# Designing a nanobody against the Obg domain

The target is the Obg domain of the GTPase Obg from Rhodospirillum rubrum: MKFLDQAKIFVKSGDGGNGCVAFRREKNIEFGGPDGGHGGRGADVIVEAVPNLNTLIDFRYQQHFKAARGRDGSGDNRTGKSGEATIIKVPVGTQIFEDDRKTLIADLSRPGQRVRLAKGGDGGFGNAHYKSSTNQAPRRADPGWPGQEIWVWLRLKLI

The starting nanobody, numbered sequentially along its chain, is: EVQLVESGGGLVQPGGSLRLSCAASGRTDSIDMMGWYRQAPGKGRELVAGIYYIPGSTGYADSVKGRFTISRDNAKNTLYLQMNSLRPEDTAVYYCAFKERRDSSDPDYYTVYWGQGTLVTVSS

All structures and binding changes here are computed predictions, not experimental observations.

## CDR3 and CDR2 around the target's Trp145 and Pro146

Swapping the binder's Lys99 to Leu, in CDR3, brings a large predicted loss of affinity against the reference, meaning the best design so far, initially the starting nanobody. Lys99 forms a salt bridge with the target's Asp122 and lies against its Trp145. Leucine offers hydrocarbon but no charge, and the variant cannot be placed reliably on the target.

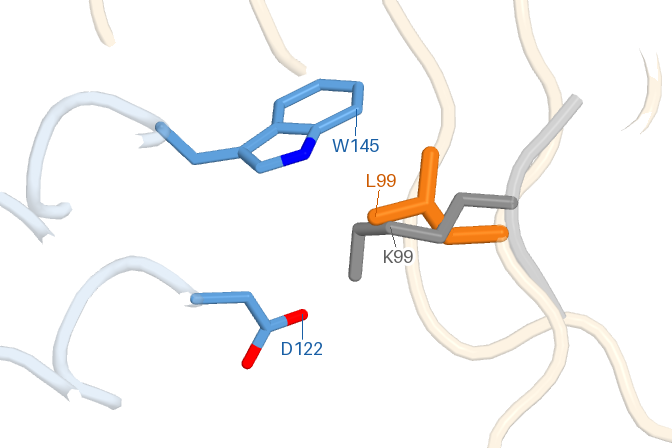
Lys99 to Leu beside Asp122 and Trp145, with the old side chain gray, the new one orange and target residues blue. In every panel, a dashed line is a polar contact in that particular model; the text counts only contacts that most of the models share.

With Lys99 to Asn, predicted affinity also decreases sharply, and no dependable binding geometry emerges. Asparagine is polar but short and neutral, so polarity alone probably cannot replace lysine's reach and charge.

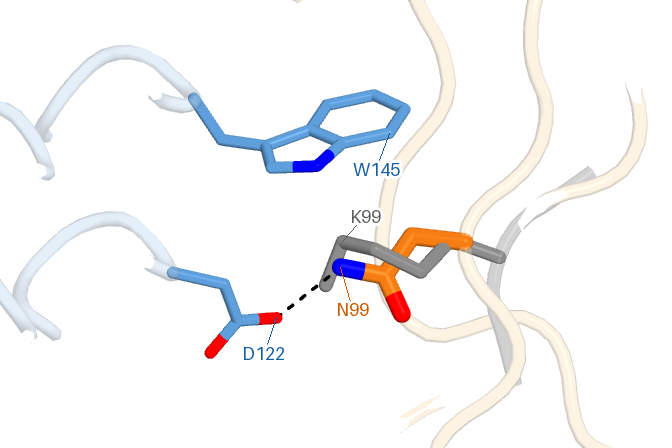
Lys99 to Asn, with the target's Asp122 and Trp145.

The swap of Tyr52 to Leu, in CDR2, is expected to leave the binder far looser than the reference. Tyr52 rests against the target's Pro146 and Gln148 and hydrogen-bonds to the Pro146 backbone. The variant's placement is uncertain, but losing both ring and hydroxyl plausibly explains the cost.

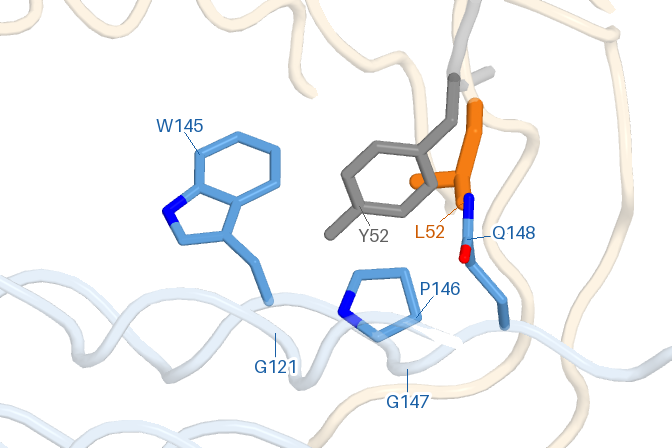
Tyr52 to Leu, with the target's Trp145, Pro146 and Gln148.

For the binder carrying Val112 to Trp, in CDR3, modelled association is strongly disfavored. Valine only grazes the target's Trp145, yet a light contact need not mean spare room. The indole may be too bulky, though there is no trustworthy structure to confirm a clash.

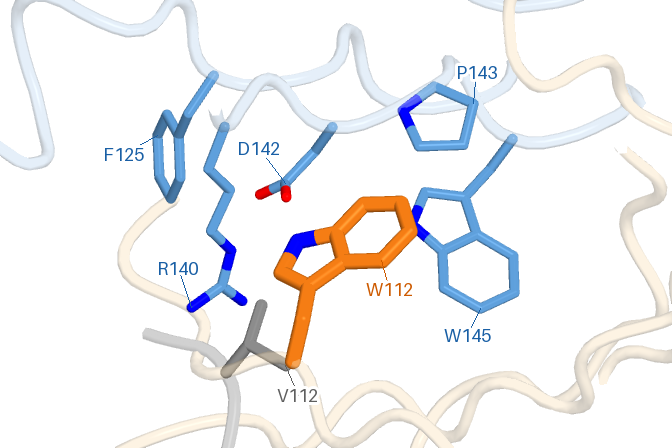
Val112 to Trp, with the target's Phe125, Pro143 and Trp145.

## CDR3 at the target's His38, CDR1 at its Trp145

Asp108 to Leu appears detrimental to predicted binding. This CDR3 aspartate touches the target's His38, while the leucine variant settles into no clear arrangement. A purely nonpolar, branched side chain may be a poor partner here.

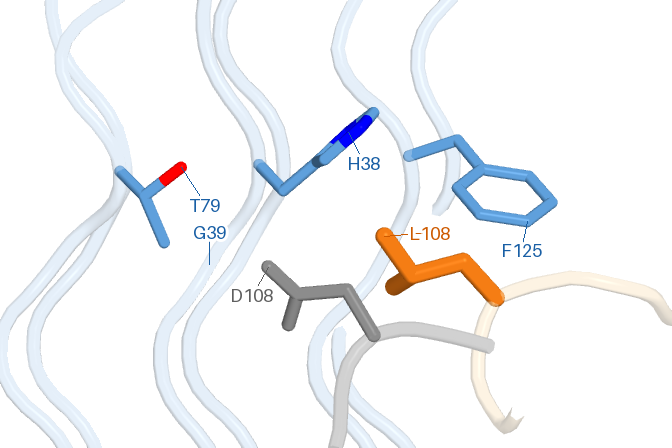
Asp108 to Leu, with the target's His38, Gly39, Thr79 and Phe125.

When Met33 is swapped to Glu, in CDR1, predicted affinity is lost. Methionine lies against the rings of the target's Trp145 and Pro146. Glutamate's contacts cannot be assigned, but burying a charge on that surface would probably strip away its water without compensation.

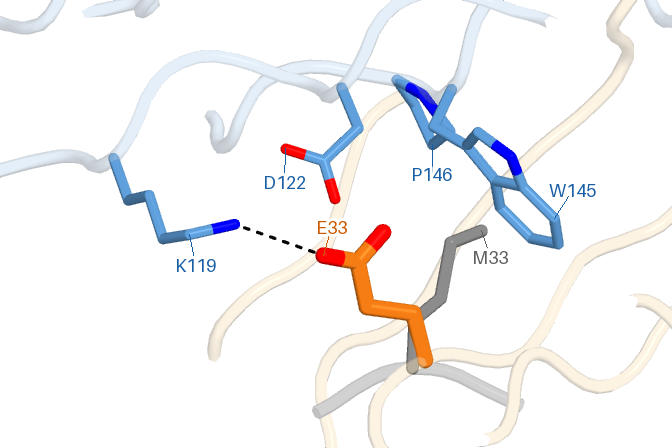
Met33 to Glu, with the target's Asp122, Trp145 and Pro146.

## CDR3 along the target's Asp122 to Phe125 loop

As a result of swapping Tyr110 to Ile, computed affinity decreases greatly. Tyr110 contacts the target's Asp122 and Phe125, and hydrogen-bonds to its Asp142 and the Phe125 backbone. Isoleucine's side chain offers neither a flat ring nor hydrogen bonds, which may be why the variant finds no convincing fit.

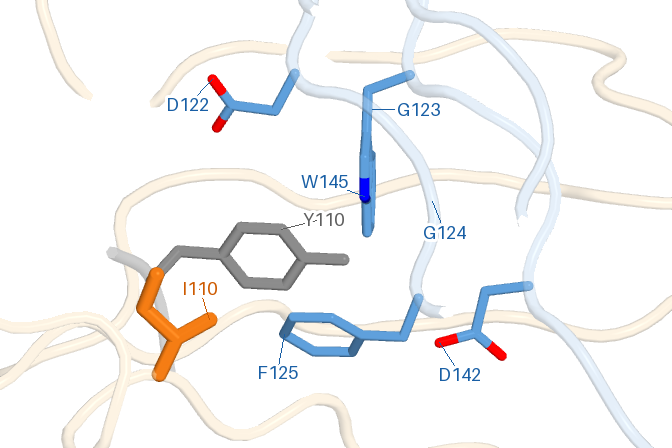
Tyr110 to Ile, with the target's Asp122, Phe125 and Asp142.

Tyr110 to Phe gives a binder predicted to be much looser than the reference. Only the hydroxyl is removed, yet the complex can no longer be modelled reliably. This suggests that the ring alone is insufficient and that hydrogen bonding matters.

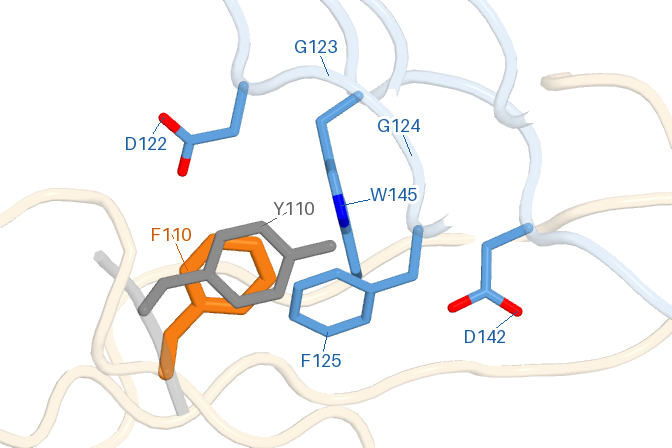
Tyr110 to Phe, with the target's Asp122, Phe125 and Asp142.

With Arg101 swapped to Trp, association is heavily disfavored in the prediction. Arg101 makes a salt bridge to the target's Asp122 but also sits near its like-charged Arg41. Tryptophan removes both attraction and repulsion while adding a bulky ring, and the uncertain structure cannot separate these effects.

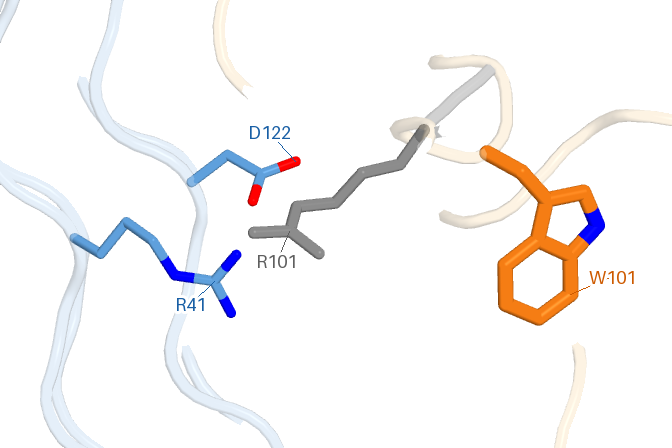
Arg101 to Trp, with the target's Arg41 and Asp122.

Tyr110 to Arg appears highly detrimental to modelled binding. Arginine could in principle pair with the target's Asp122 or Asp142, but no credible complex results. A flexible cation seemingly cannot stand in for a hydroxyl held on a rigid ring.

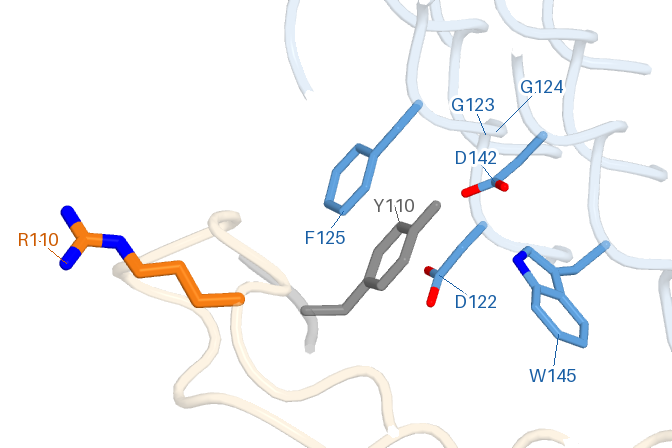
Tyr110 to Arg, laid onto the reference's pose, with the target's Asp122, Phe125 and Asp142.

Much predicted affinity is lost on swapping Tyr110 to Pro. The variant's contacts are unresolved, but proline lacks the aromatic ring and hydroxyl and may also distort CDR3 by restricting its backbone. The starting nanobody remains the reference.

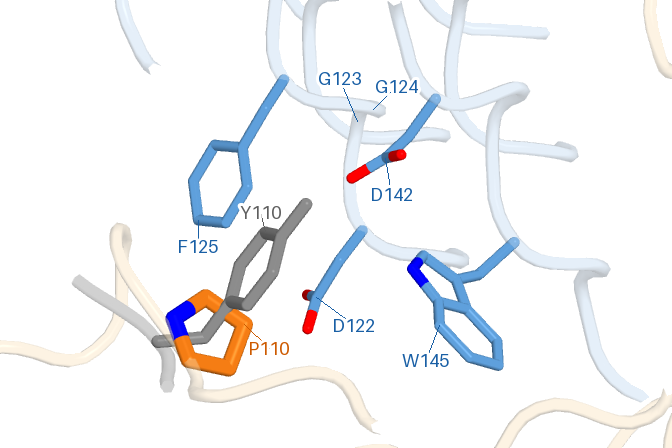
Tyr110 to Pro, with the target's Asp122, Phe125 and Asp142.

## CDR3 from the target's His38 to its Trp145

With Asp108 swapped to Tyr, predicted affinity increases. Tyrosine keeps the contact with the target's His38, reaches its Thr79 and Phe125, and hydrogen-bonds to the backbone of its Gly39. A broad ring with a polar tip probably suits this site, offering what leucine could not.

Elsewhere, the binder's Arg45 is no longer close to the target's like-charged Arg140, and the binder's Tyr110 loses its bond to the target's Phe125 backbone. This variant becomes the reference, and Tyr108 is carried forward.

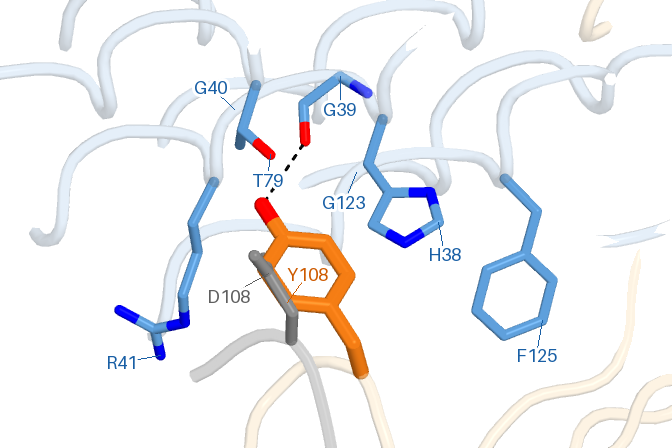
Asp108 to Tyr, with the target's His38, Gly39, Thr79 and Phe125.

Ala97 to Gly is predicted to make the binder far looser than this new reference. Alanine's methyl group touches the target's Trp145, whereas glycine keeps no steady contact. The binder's Ser57 gains a hydrogen bond to the target's Gln148, apparently too little to offset the missing methyl and perhaps a more flexible CDR3 base.

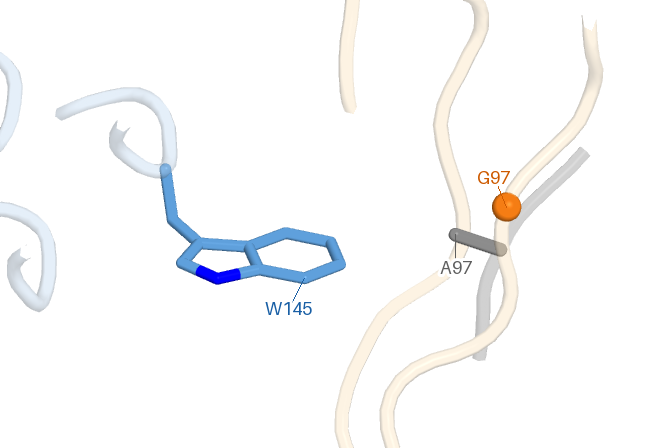
Ala97 to Gly, with the target's Trp145.

For the variant with Lys99 to Pro, computed association is strongly disfavored. In the reference, lysine still pairs with the target's Asp122 and leans on its Trp145. Proline gives no reliable complex and, like leucine and asparagine, cannot form the salt bridge, which suggests a common cause.

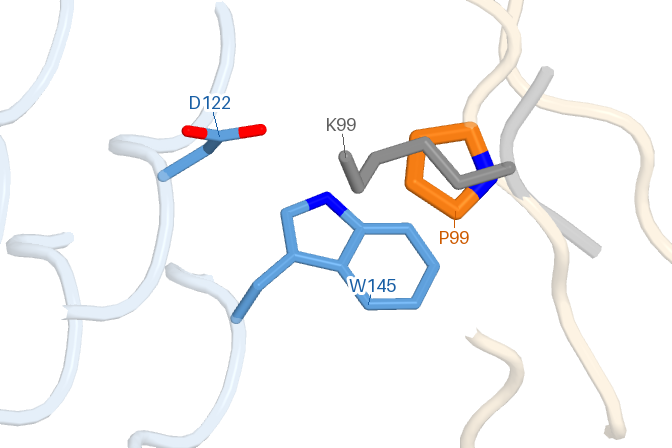
Lys99 to Pro, with the target's Asp122 and Trp145.

Arg101 to Tyr appears very damaging to predicted binding. In the reference, arginine bridges to the target's Asp122, now with the target's Lys119 as its like-charged neighbor. As with tryptophan, the variant's placement is unclear, and either lost charge or an ill-fitting ring could be responsible.

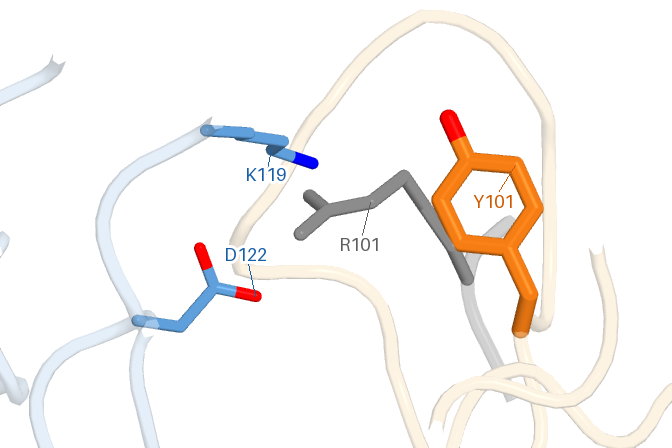
Arg101 to Tyr, with the target's Lys119 and Asp122.

Swapping Tyr108 to Trp costs predicted affinity. The indole touches the target's His38, Gly39 and Thr79, but the Gly39 backbone hydrogen bond and the Phe125 contact disappear. Tyrosine's shape and hydroxyl therefore seem to matter more than ring size, and Tyr108 stays.

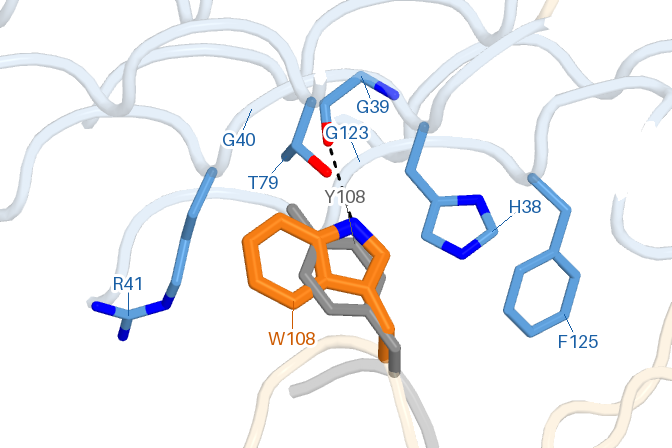
Tyr108 to Trp, with the target's His38, Gly39, Thr79 and Phe125.

## CDR2 and CDR1 along the target's Trp145 to Ile150

As a result of swapping Ser57 to Leu, in CDR2, modelled affinity increases. Serine touches only the target's Gln148, while leucine also reaches its Ile150 on the adjoining strand. Burying these two aliphatic side chains together is the likely benefit. The reference now carries Leu57 and Tyr108.

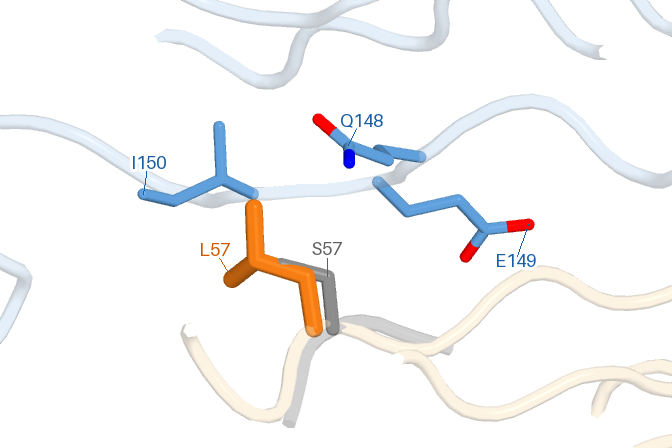
Ser57 to Leu, with the target's Gln148, Glu149 and Ile150.

Met33 to Val gives a binder predicted to be far tighter than that reference. Valine meets the same target residues as methionine, Trp145 and Pro146, and unlike glutamate it keeps the contact nonpolar. Elsewhere, the binder's Leu47 gains contact with the target's Asp15 and the binder's Tyr52 with the target's Pro146, while the binder's Arg101 loses its salt bridge.

A shorter, more rigid side chain may let the surfaces settle together, although the contacts do not fully explain so large a gain. Val33 is kept.

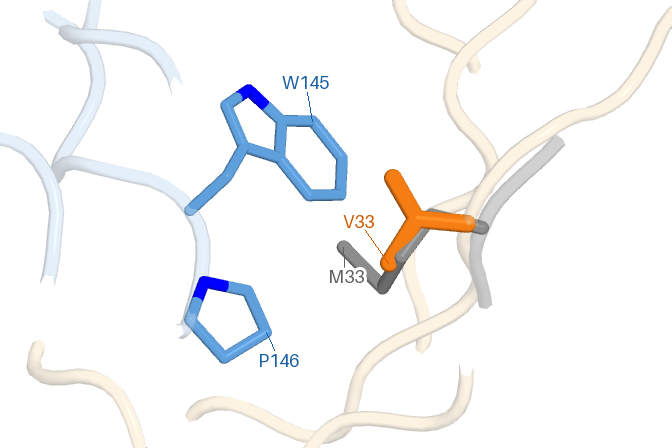
Met33 to Val, with the target's Trp145 and Pro146.

## The whole interface

The best design combines Met33 to Val, Ser57 to Leu and Asp108 to Tyr. Its interface is modelled with confidence, and it is predicted to bind far better than the start.

Its sequence is: EVQLVESGGGLVQPGGSLRLSCAASGRTDSIDVMGWYRQAPGKGRELVAGIYYIPGLTGYADSVKGRFTISRDNAKNTLYLQMNSLRPEDTAVYYCAFKERRDSSDPYYYTVYWGQGTLVTVSS

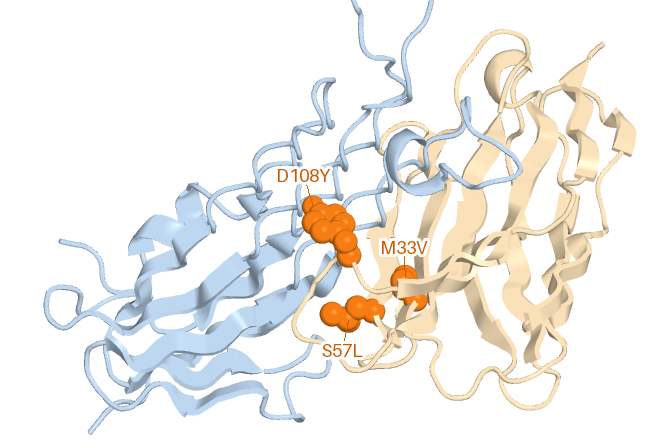
The final complex, with the target pale blue, the binder pale orange and the side chains of Val33, Leu57 and Tyr108 as orange spheres.

The predictions favor a close, largely nonpolar fit around the target's Trp145 and Pro146, supplied by compact side chains at binder positions 33, 97 and 112 and supported by framework Tyr37 and Leu47. Leucine at binder position 57 extends this surface to the target's Ile150.

They also favor tyrosines at binder positions 52, 108 and 110, which combine ring contact with hydrogen bonds to target loops. In the final model these bonds reach the backbones of the target's Pro146, Gly39 and Gly123, respectively, and Tyr110 also bonds to the target's Trp145. Binder position 99 is best served by lysine, paired with the target's Asp122. Arginine is preferred over the aromatics tried at 101, although its salt bridge appears dispensable.

On the binder, the predictions argue against a negative charge at 33, leucine at 52 or 108, glycine at 97, neutral residues at 99, tryptophan at 108 or 112, and giving up the tyrosine hydroxyl at 110.